Student: The target is a bacterial YdeI/OmpD-associated family protein.

Target sequence: MSSDESDRSRLTRDIHAMPDDIRQALSTRGVMEAYRRRPPYQQNDYVGWITRAKLPATRARRLAQMLDELERGGIYMHMTWHGER

Starting minibinder: SNFTRADVKRAIRRYVRDEKLRADALLVVNQQPPGAPPREVLRHVIMHFENRGRYRLARLFRRIFLGQ

Predicted complex (target, then binder):
Amino acid sequence: MSSDESDRSRLTRDIHAMPDDIRQALSTRGVMEAYRRRPPYQQNDYVGWITRAKLPATRARRLAQMLDELERGGIYMHMTWHGER
Amino acid sequence: SNFTRADVKRAIRRYVRDEKLRADALLVVNQQPPGAPPREVLRHVIMHFENRGRYRLARLFRRIFLGQ
């Protein structure tokens, strides 16, 4: 079988692997549902991008950017995102 | 400058050797809204490569589709 059938299994994995600081920030800012409505690749890439920051200041800036983009809507990584609900 | 979503998928299949990265990149394309401009679809694929540190692939796709 091709790798296409594993595509569906990736839809839920990253929600369960989310670091506590990111999860709390999403909840506190009131954007958790906005996050969950994003396509899986955006959820995955946001968390990965924030987690790969080596400096705490960089992690905080990346986290703040995600929260702002989710709150404002229509934006992903500074790009227009038209896939809103 | 005149390319389709299918052209982006074809390039992913042709140039992305890593099986997992290739499958993930195809997912990025398939997760774009119906009717998204192909250039916008491409920008999201390129961003995905950059977020994974795959800068040579990002540059290749810019060259193929955007002439950069």

Tutor: However plausible they seem, the structures and binding effects we discuss are predicted, not measured.

Student: Would the first replacement, V28N, hurt the binder's grip on the target?

Tutor: Yes, it is predicted to weaken binding greatly. Val28, in the binder's second helix, rests against target Tyr41, and with asparagine no reliable bound arrangement emerges. A polar amide is probably a poor substitute for valine's nonpolar surface beside that ring. The starting design remains the baseline.

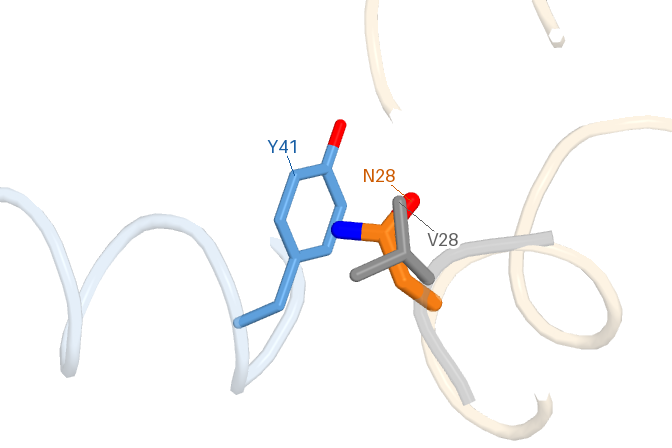
V28N is overlaid on the earlier pose beside target Tyr41, with the old side chain gray, the new one orange and target residues blue. Throughout, dashed lines are the polar contacts of just the one model drawn; only those that persist from model to model count as bonds in the text.

Student: Categorise E19L, R43K, N51D and R52K together: affinity-enhancing, affinity-reducing or affinity-neutral.

Tutor: Strongly affinity-reducing in the prediction, so the baseline stands. In the binder's third helix, Arg43 touches target Met79, Asn51 makes a backbone hydrogen bond to target Arg52, and the binder's own Arg52 forms a salt bridge with target Asp45. Binder Glu19 has no regular partner. The variant's placement is uncertain. Its new aspartate might repel target Asp45, but no single replacement can be blamed.

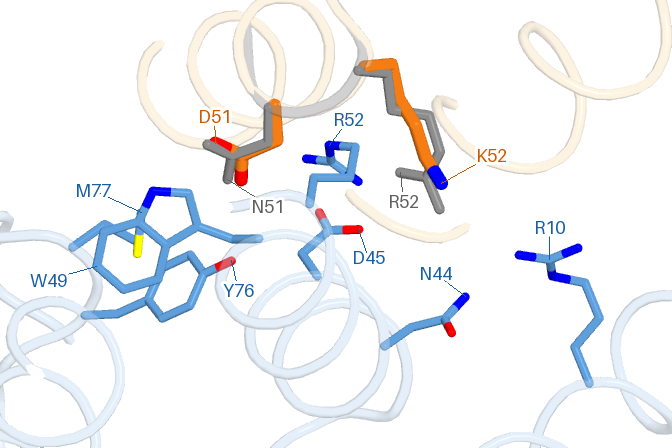
N51D and R52K are overlaid on the earlier pose near target Asp45, Trp49 and Arg52.

Student: Summarise the binding consequence of D24W with Q31S.

Tutor: Greatly enhanced predicted binding, and both enter the baseline. In the binder's second helix, Asp24 has no lasting contact, whereas tryptophan reaches target Leu11, Asp14, Pro40, Tyr41 and Asn44, hydrogen bonding to Asp14. Binder Ser31 keeps glutamine's contacts with target Pro39 and Tyr41, but gives up Pro40 and a hydrogen bond to the Tyr41 backbone. Binder Glu19 also gains a salt bridge to target Arg10. The broad tryptophan ring is a tempting explanation, though this round cannot separate the two replacements.

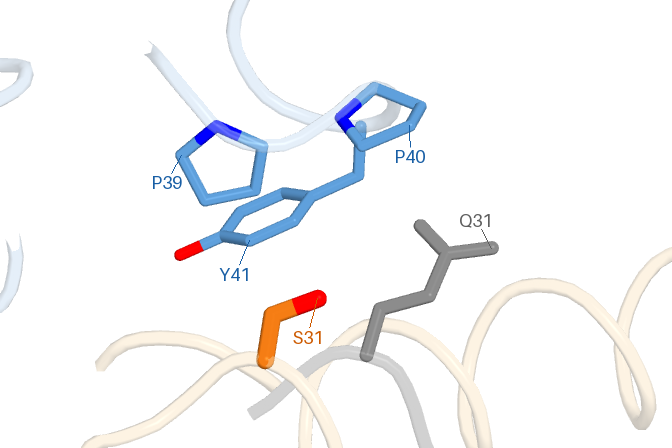
Q31S is shown beside target Pro39, Pro40 and Tyr41.

Student: Suppose I say that W24Q, Q32V, P33K and N51D together would impair recognition. True?

Tutor: True, modelled recognition is severely impaired, and none is kept. Besides removing the binder's Trp24 ring and charging position 51, they alter its loop, where Gln32 hydrogen bonds to target Tyr41 and Pro33 lies against target Trp81, His82 and Gly83. Without a convincing new complex, the cause stays unresolved.

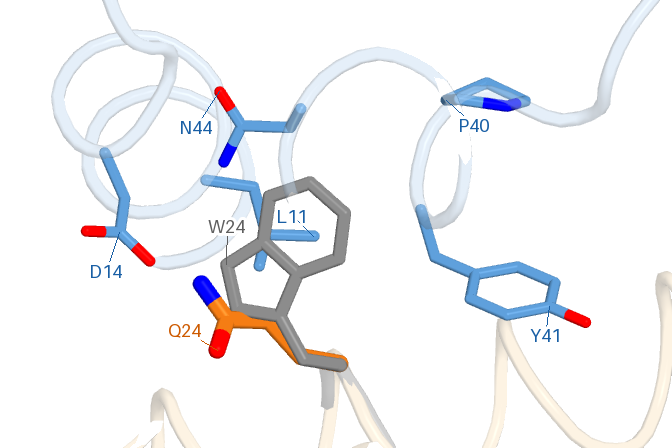
W24Q is overlaid on the earlier pose near target Leu11, Asp14, Pro40 and Tyr41.

Student: What happens to binding with S31I and N51D?

Tutor: It is expected to fall sharply, leaving the baseline as it is. The variant has no dependable placement. Isoleucine may crowd the spot where binder Ser31 meets target Pro39 and Tyr41, or aspartate may sit badly near target Asp45. Every set containing N51D so far fares poorly, but always with other replacements present.

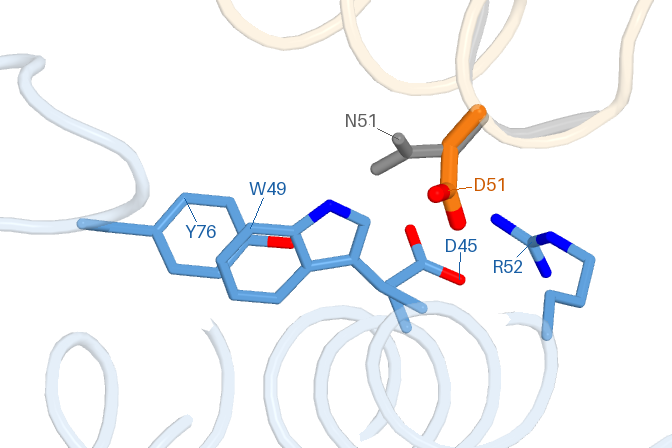
N51D is overlaid on the earlier pose near target Asp45, Trp49, Arg52 and Tyr76.

Student: Would you keep or drop the combination K20R, W24D, Q32F and L42V?

Tutor: Drop it; predicted binding suffers badly. In the baseline, binder Lys20 only grazes target Leu11 and Asp14, and binder Leu42 has no stable target contact. Losing the binder's Trp24 packing or Gln32 hydrogen bond looks more consequential, but the variant docks too uncertainly to tell.

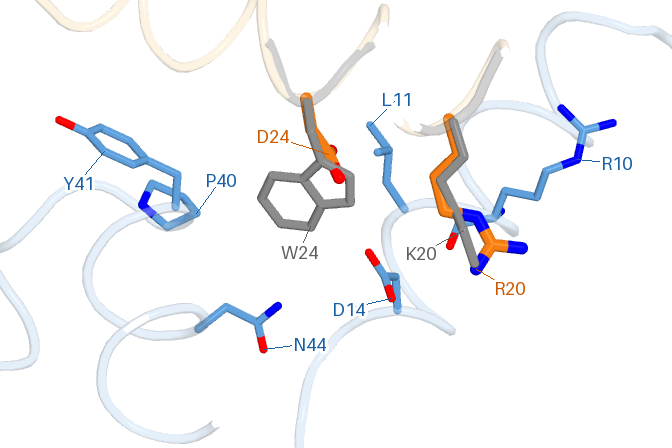
W24D and K20R are overlaid on the earlier pose near target Leu11, Asp14, Pro40 and Tyr41.

Student: Would R43M hurt the binder's grip?

Tutor: No, it is predicted to improve it, and Met43 joins the baseline. Both side chains only brush target Met79 from the third helix, so the contacts don't explain the gain. An uncharged side chain may simply be a better neighbour for methionine.

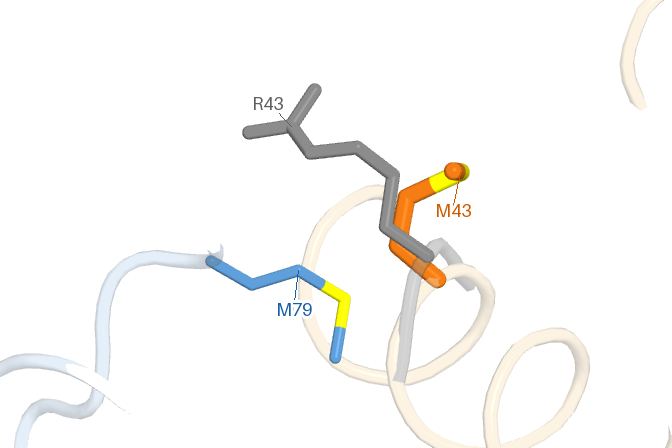
R43M is shown beside target Met79.

Student: How would you categorise H44F for affinity?

Tutor: As strongly affinity-reducing in the model, so histidine stays. From the third helix, binder His44 nestles against target Tyr76, Met79 and Trp81 while hydrogen bonding to target Tyr41 and the backbone of Thr80. Phenylalanine offers a ring but can make neither bond, which may be why no clear complex forms.

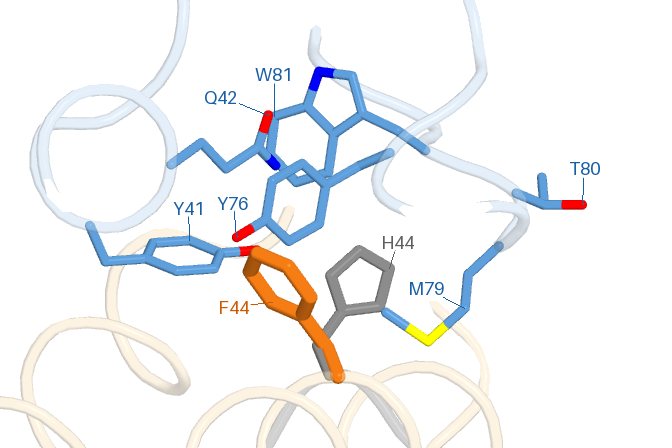
H44F is overlaid on the earlier pose among target Tyr41, Tyr76, Met79, Thr80 and Trp81.

Student: Sum up what M47R does to binding.

Tutor: Essentially unaltered predicted binding, so the baseline keeps Met47. Arginine at this third-helix position touches target Met77 and Met79 as methionine does, presumably through its long hydrocarbon stem. New contacts from binder Glu40 to target Thr80 and binder Asn51 to target Met77 bring no clear benefit.

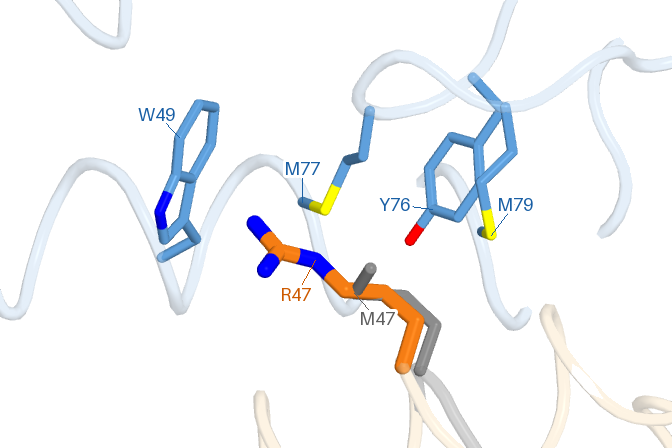
M47R is shown with target Trp49, Tyr76, Met77 and Met79.

Student: Combining R5L, Q32F, L42V and M47R would impair recognition. True?

Tutor: Not true; computed recognition improves, and all four enter the baseline. Binder position 32 trades its hydrogen bond with target Tyr41 for aromatic packing against target Trp81, while binder Pro33 leaves target Trp81 and His82. Binder Arg47 retains the methionine contacts, and binder Leu27 and Glu40 now meet target Pro40 and Thr80, respectively. Binder positions 5 and 42 have no consistent target contact before or after. The credit belongs to the whole set.

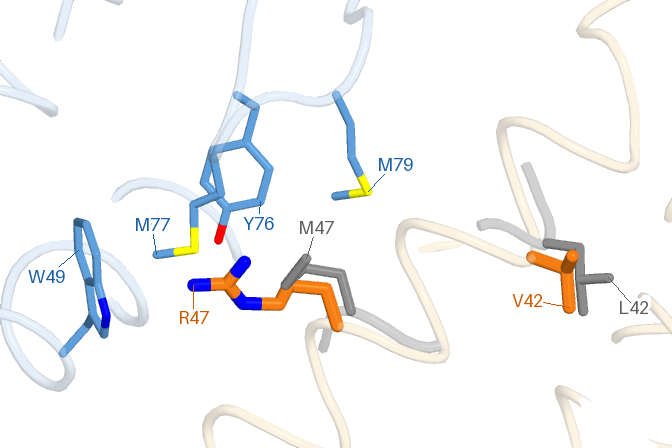
M47R and L42V are shown with target Trp49, Tyr76, Met77 and Met79.

Student: What happens to binding with L27M?

Tutor: It is predicted to stay about level, and Leu27 remains. Either side chain reaches target Pro40 from the second helix, suggesting that both supply enough nonpolar surface.

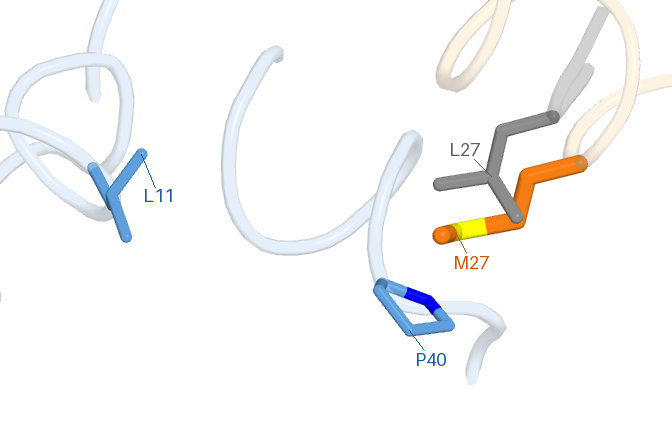
L27M is shown near target Leu11 and Pro40.

Student: Would you keep R47M or drop it?

Tutor: Drop it; modelled binding suffers greatly. Binder Arg47 lies against target Met77 and Met79, and restoring methionine leaves no trustworthy pose. Yet the two are about equal in the earlier background. The contacts don't explain this; perhaps arginine matters only alongside the replacements adopted with it.

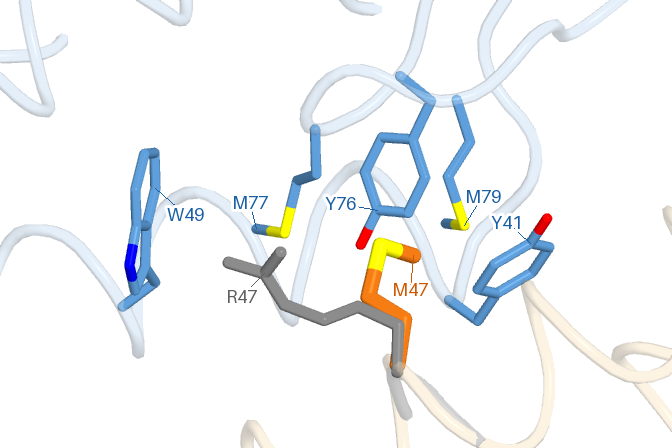
R47M is overlaid on the earlier pose near target Tyr76, Met77 and Met79.

Student: Would E19P, V28I, F32P and E40R together loosen the binder's grip?

Tutor: Yes, predicted binding is much weaker, and the baseline holds. Binder Val28, Phe32 and Glu40 touch target Tyr41, Trp81 and Thr80, respectively, so much of the interface changes at once. Binder Glu19 has no persistent partner here, but proline could disturb its helix. The variant's position is too doubtful to single out a cause.

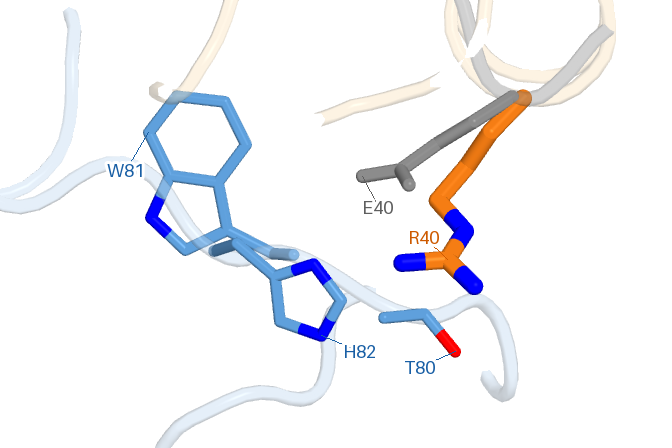
E40R is overlaid on the earlier pose beside target Thr80, Trp81 and His82.

Student: Categorise the set W24H, V28F, H44V and R52Y.

Tutor: Heavily affinity-reducing by prediction, so it is discarded. Binder Arg52 now only skims target Asn44 and Asp45, but binder Trp24, Val28 and His44 all engage target Tyr41. Phenylalanine could crowd that ring, and valine cannot reproduce histidine's hydrogen bonds. Both are guesses, since no credible docking results.

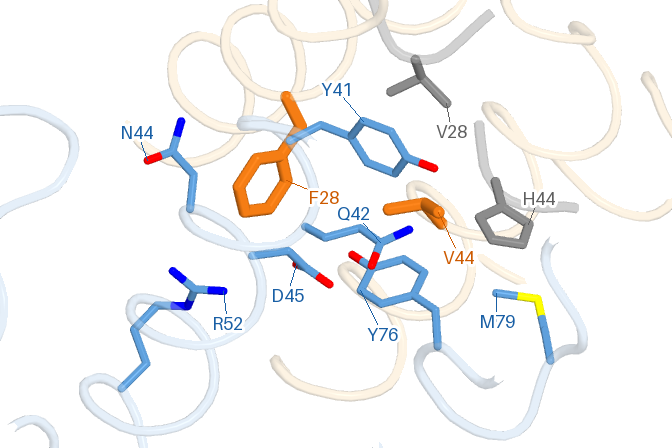
H44V and V28F are shown with target Tyr41, Asp45, Tyr76 and Met79.

Student: What is the binding consequence of K20R, W24D, M43R and H48Y?

Tutor: Roughly unaltered predicted binding, so the baseline stays. Binder position 24 loses its packing against target Pro40 and Tyr41, binder Arg20 approaches the like-charged target Arg10, and binder Arg43 scarcely reaches target Met79. In the third helix, Tyr48 swaps histidine's hydrogen bond to target Asp45 for packing against target Tyr41. Binder Glu40 and Asn51 gain hydrogen bonds to target Thr80 and Asp45, respectively. Gains may offset losses, and Trp24 appears dispensable in this combination.

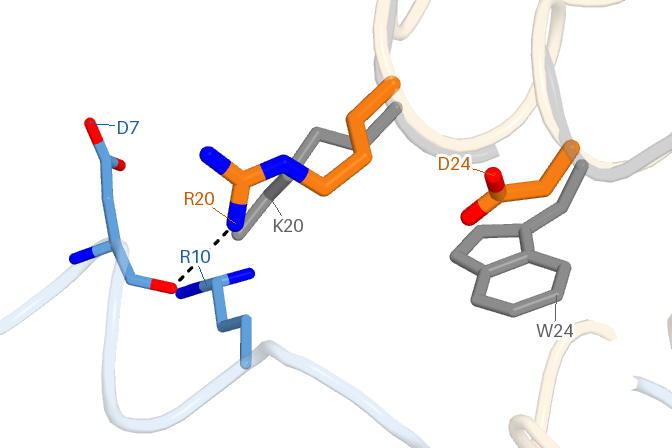
W24D and K20R are shown near target Asp7 and Arg10, with the old binder overlaid on the new pose.

Student: F32D would impair recognition of the target. True?

Tutor: True, it is predicted to be badly impaired, so Phe32 stays. Aspartate hydrogen bonds to target Tyr41, but the packing against target Trp81 disappears. Binder His44 also loses its bond to Tyr41, and binder Leu27 leaves target Pro40. Since glutamine serves here in earlier baselines, the trouble may be the charge or the disturbed histidine bond more than polarity itself.

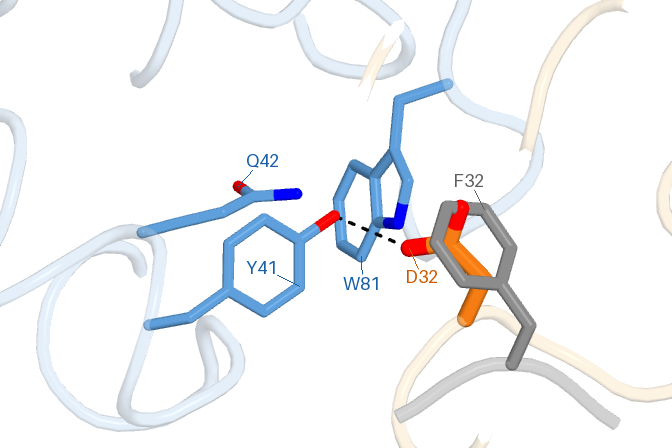
F32D is shown with target Tyr41, Gln42 and Trp81.

Student: What happens to binding with H44N and R47M?

Tutor: It is expected to drop steeply, and neither is kept. No well-defined complex emerges. Asparagine can hydrogen bond, but may lack histidine's reach and ring surface among target Tyr41, Tyr76 and Trp81. However, R47M alone is already very damaging in this baseline, so asparagine's share is unknown.

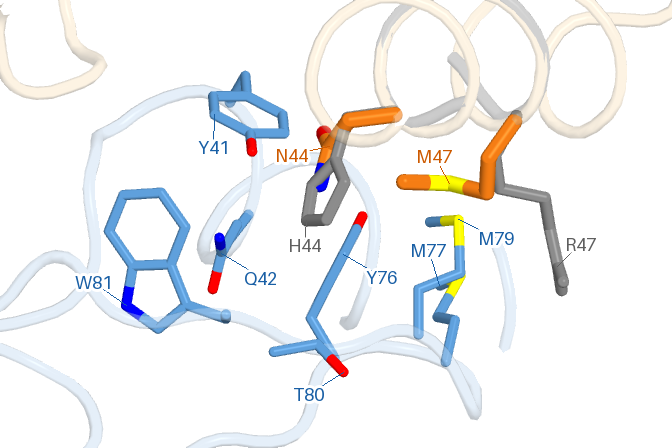
H44N and R47M are overlaid on the earlier pose near target Tyr41, Tyr76, Met77, Met79 and Trp81.

Student: Which design comes out best overall?

Tutor: The one carrying R5L, D24W, Q31S, Q32F, L42V, R43M and M47R. It is predicted to bind far better than the start, and its interface is modelled with confidence.

Its sequence: SNFTLADVKRAIRRYVRDEKLRAWALLVVNSFPPGAPPREVVMHVIRHFENRGRYRLARLFRRIFLGQ

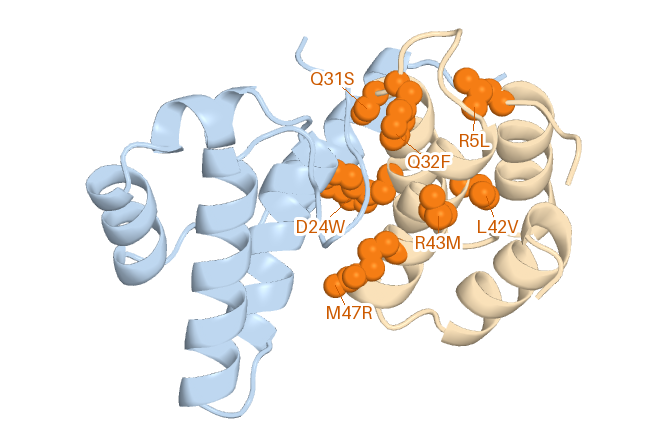
The whole final complex shows the target in pale blue and the binder in pale orange, with side chains that differ from the start as orange spheres.

Student: So what does this target want from a binder?

Tutor: The predictions favor nonpolar cover for target Pro40 and Tyr41, supplied by binder Trp24, Leu27 and Val28, with small Ser31 alongside. Methionine also serves at 27, and Trp24 can go in at least one combination. In the binder's loop, they favor aromatic Phe32 against target Trp81.

On the binder's third helix, they favor His44, which both packs and hydrogen bonds, with Met43 beside target Met79 and Arg47 across target Met77 and Met79. Binder His48 and Asn51 add hydrogen bonds to target Asp45 and Arg52, though neither position is tested alone.

They argue against asparagine at binder position 28, aspartate at 32, phenylalanine at 44 and, in the final background, methionine at 47. Aspartate at 51 is suspect too, but only on the evidence of combined replacements.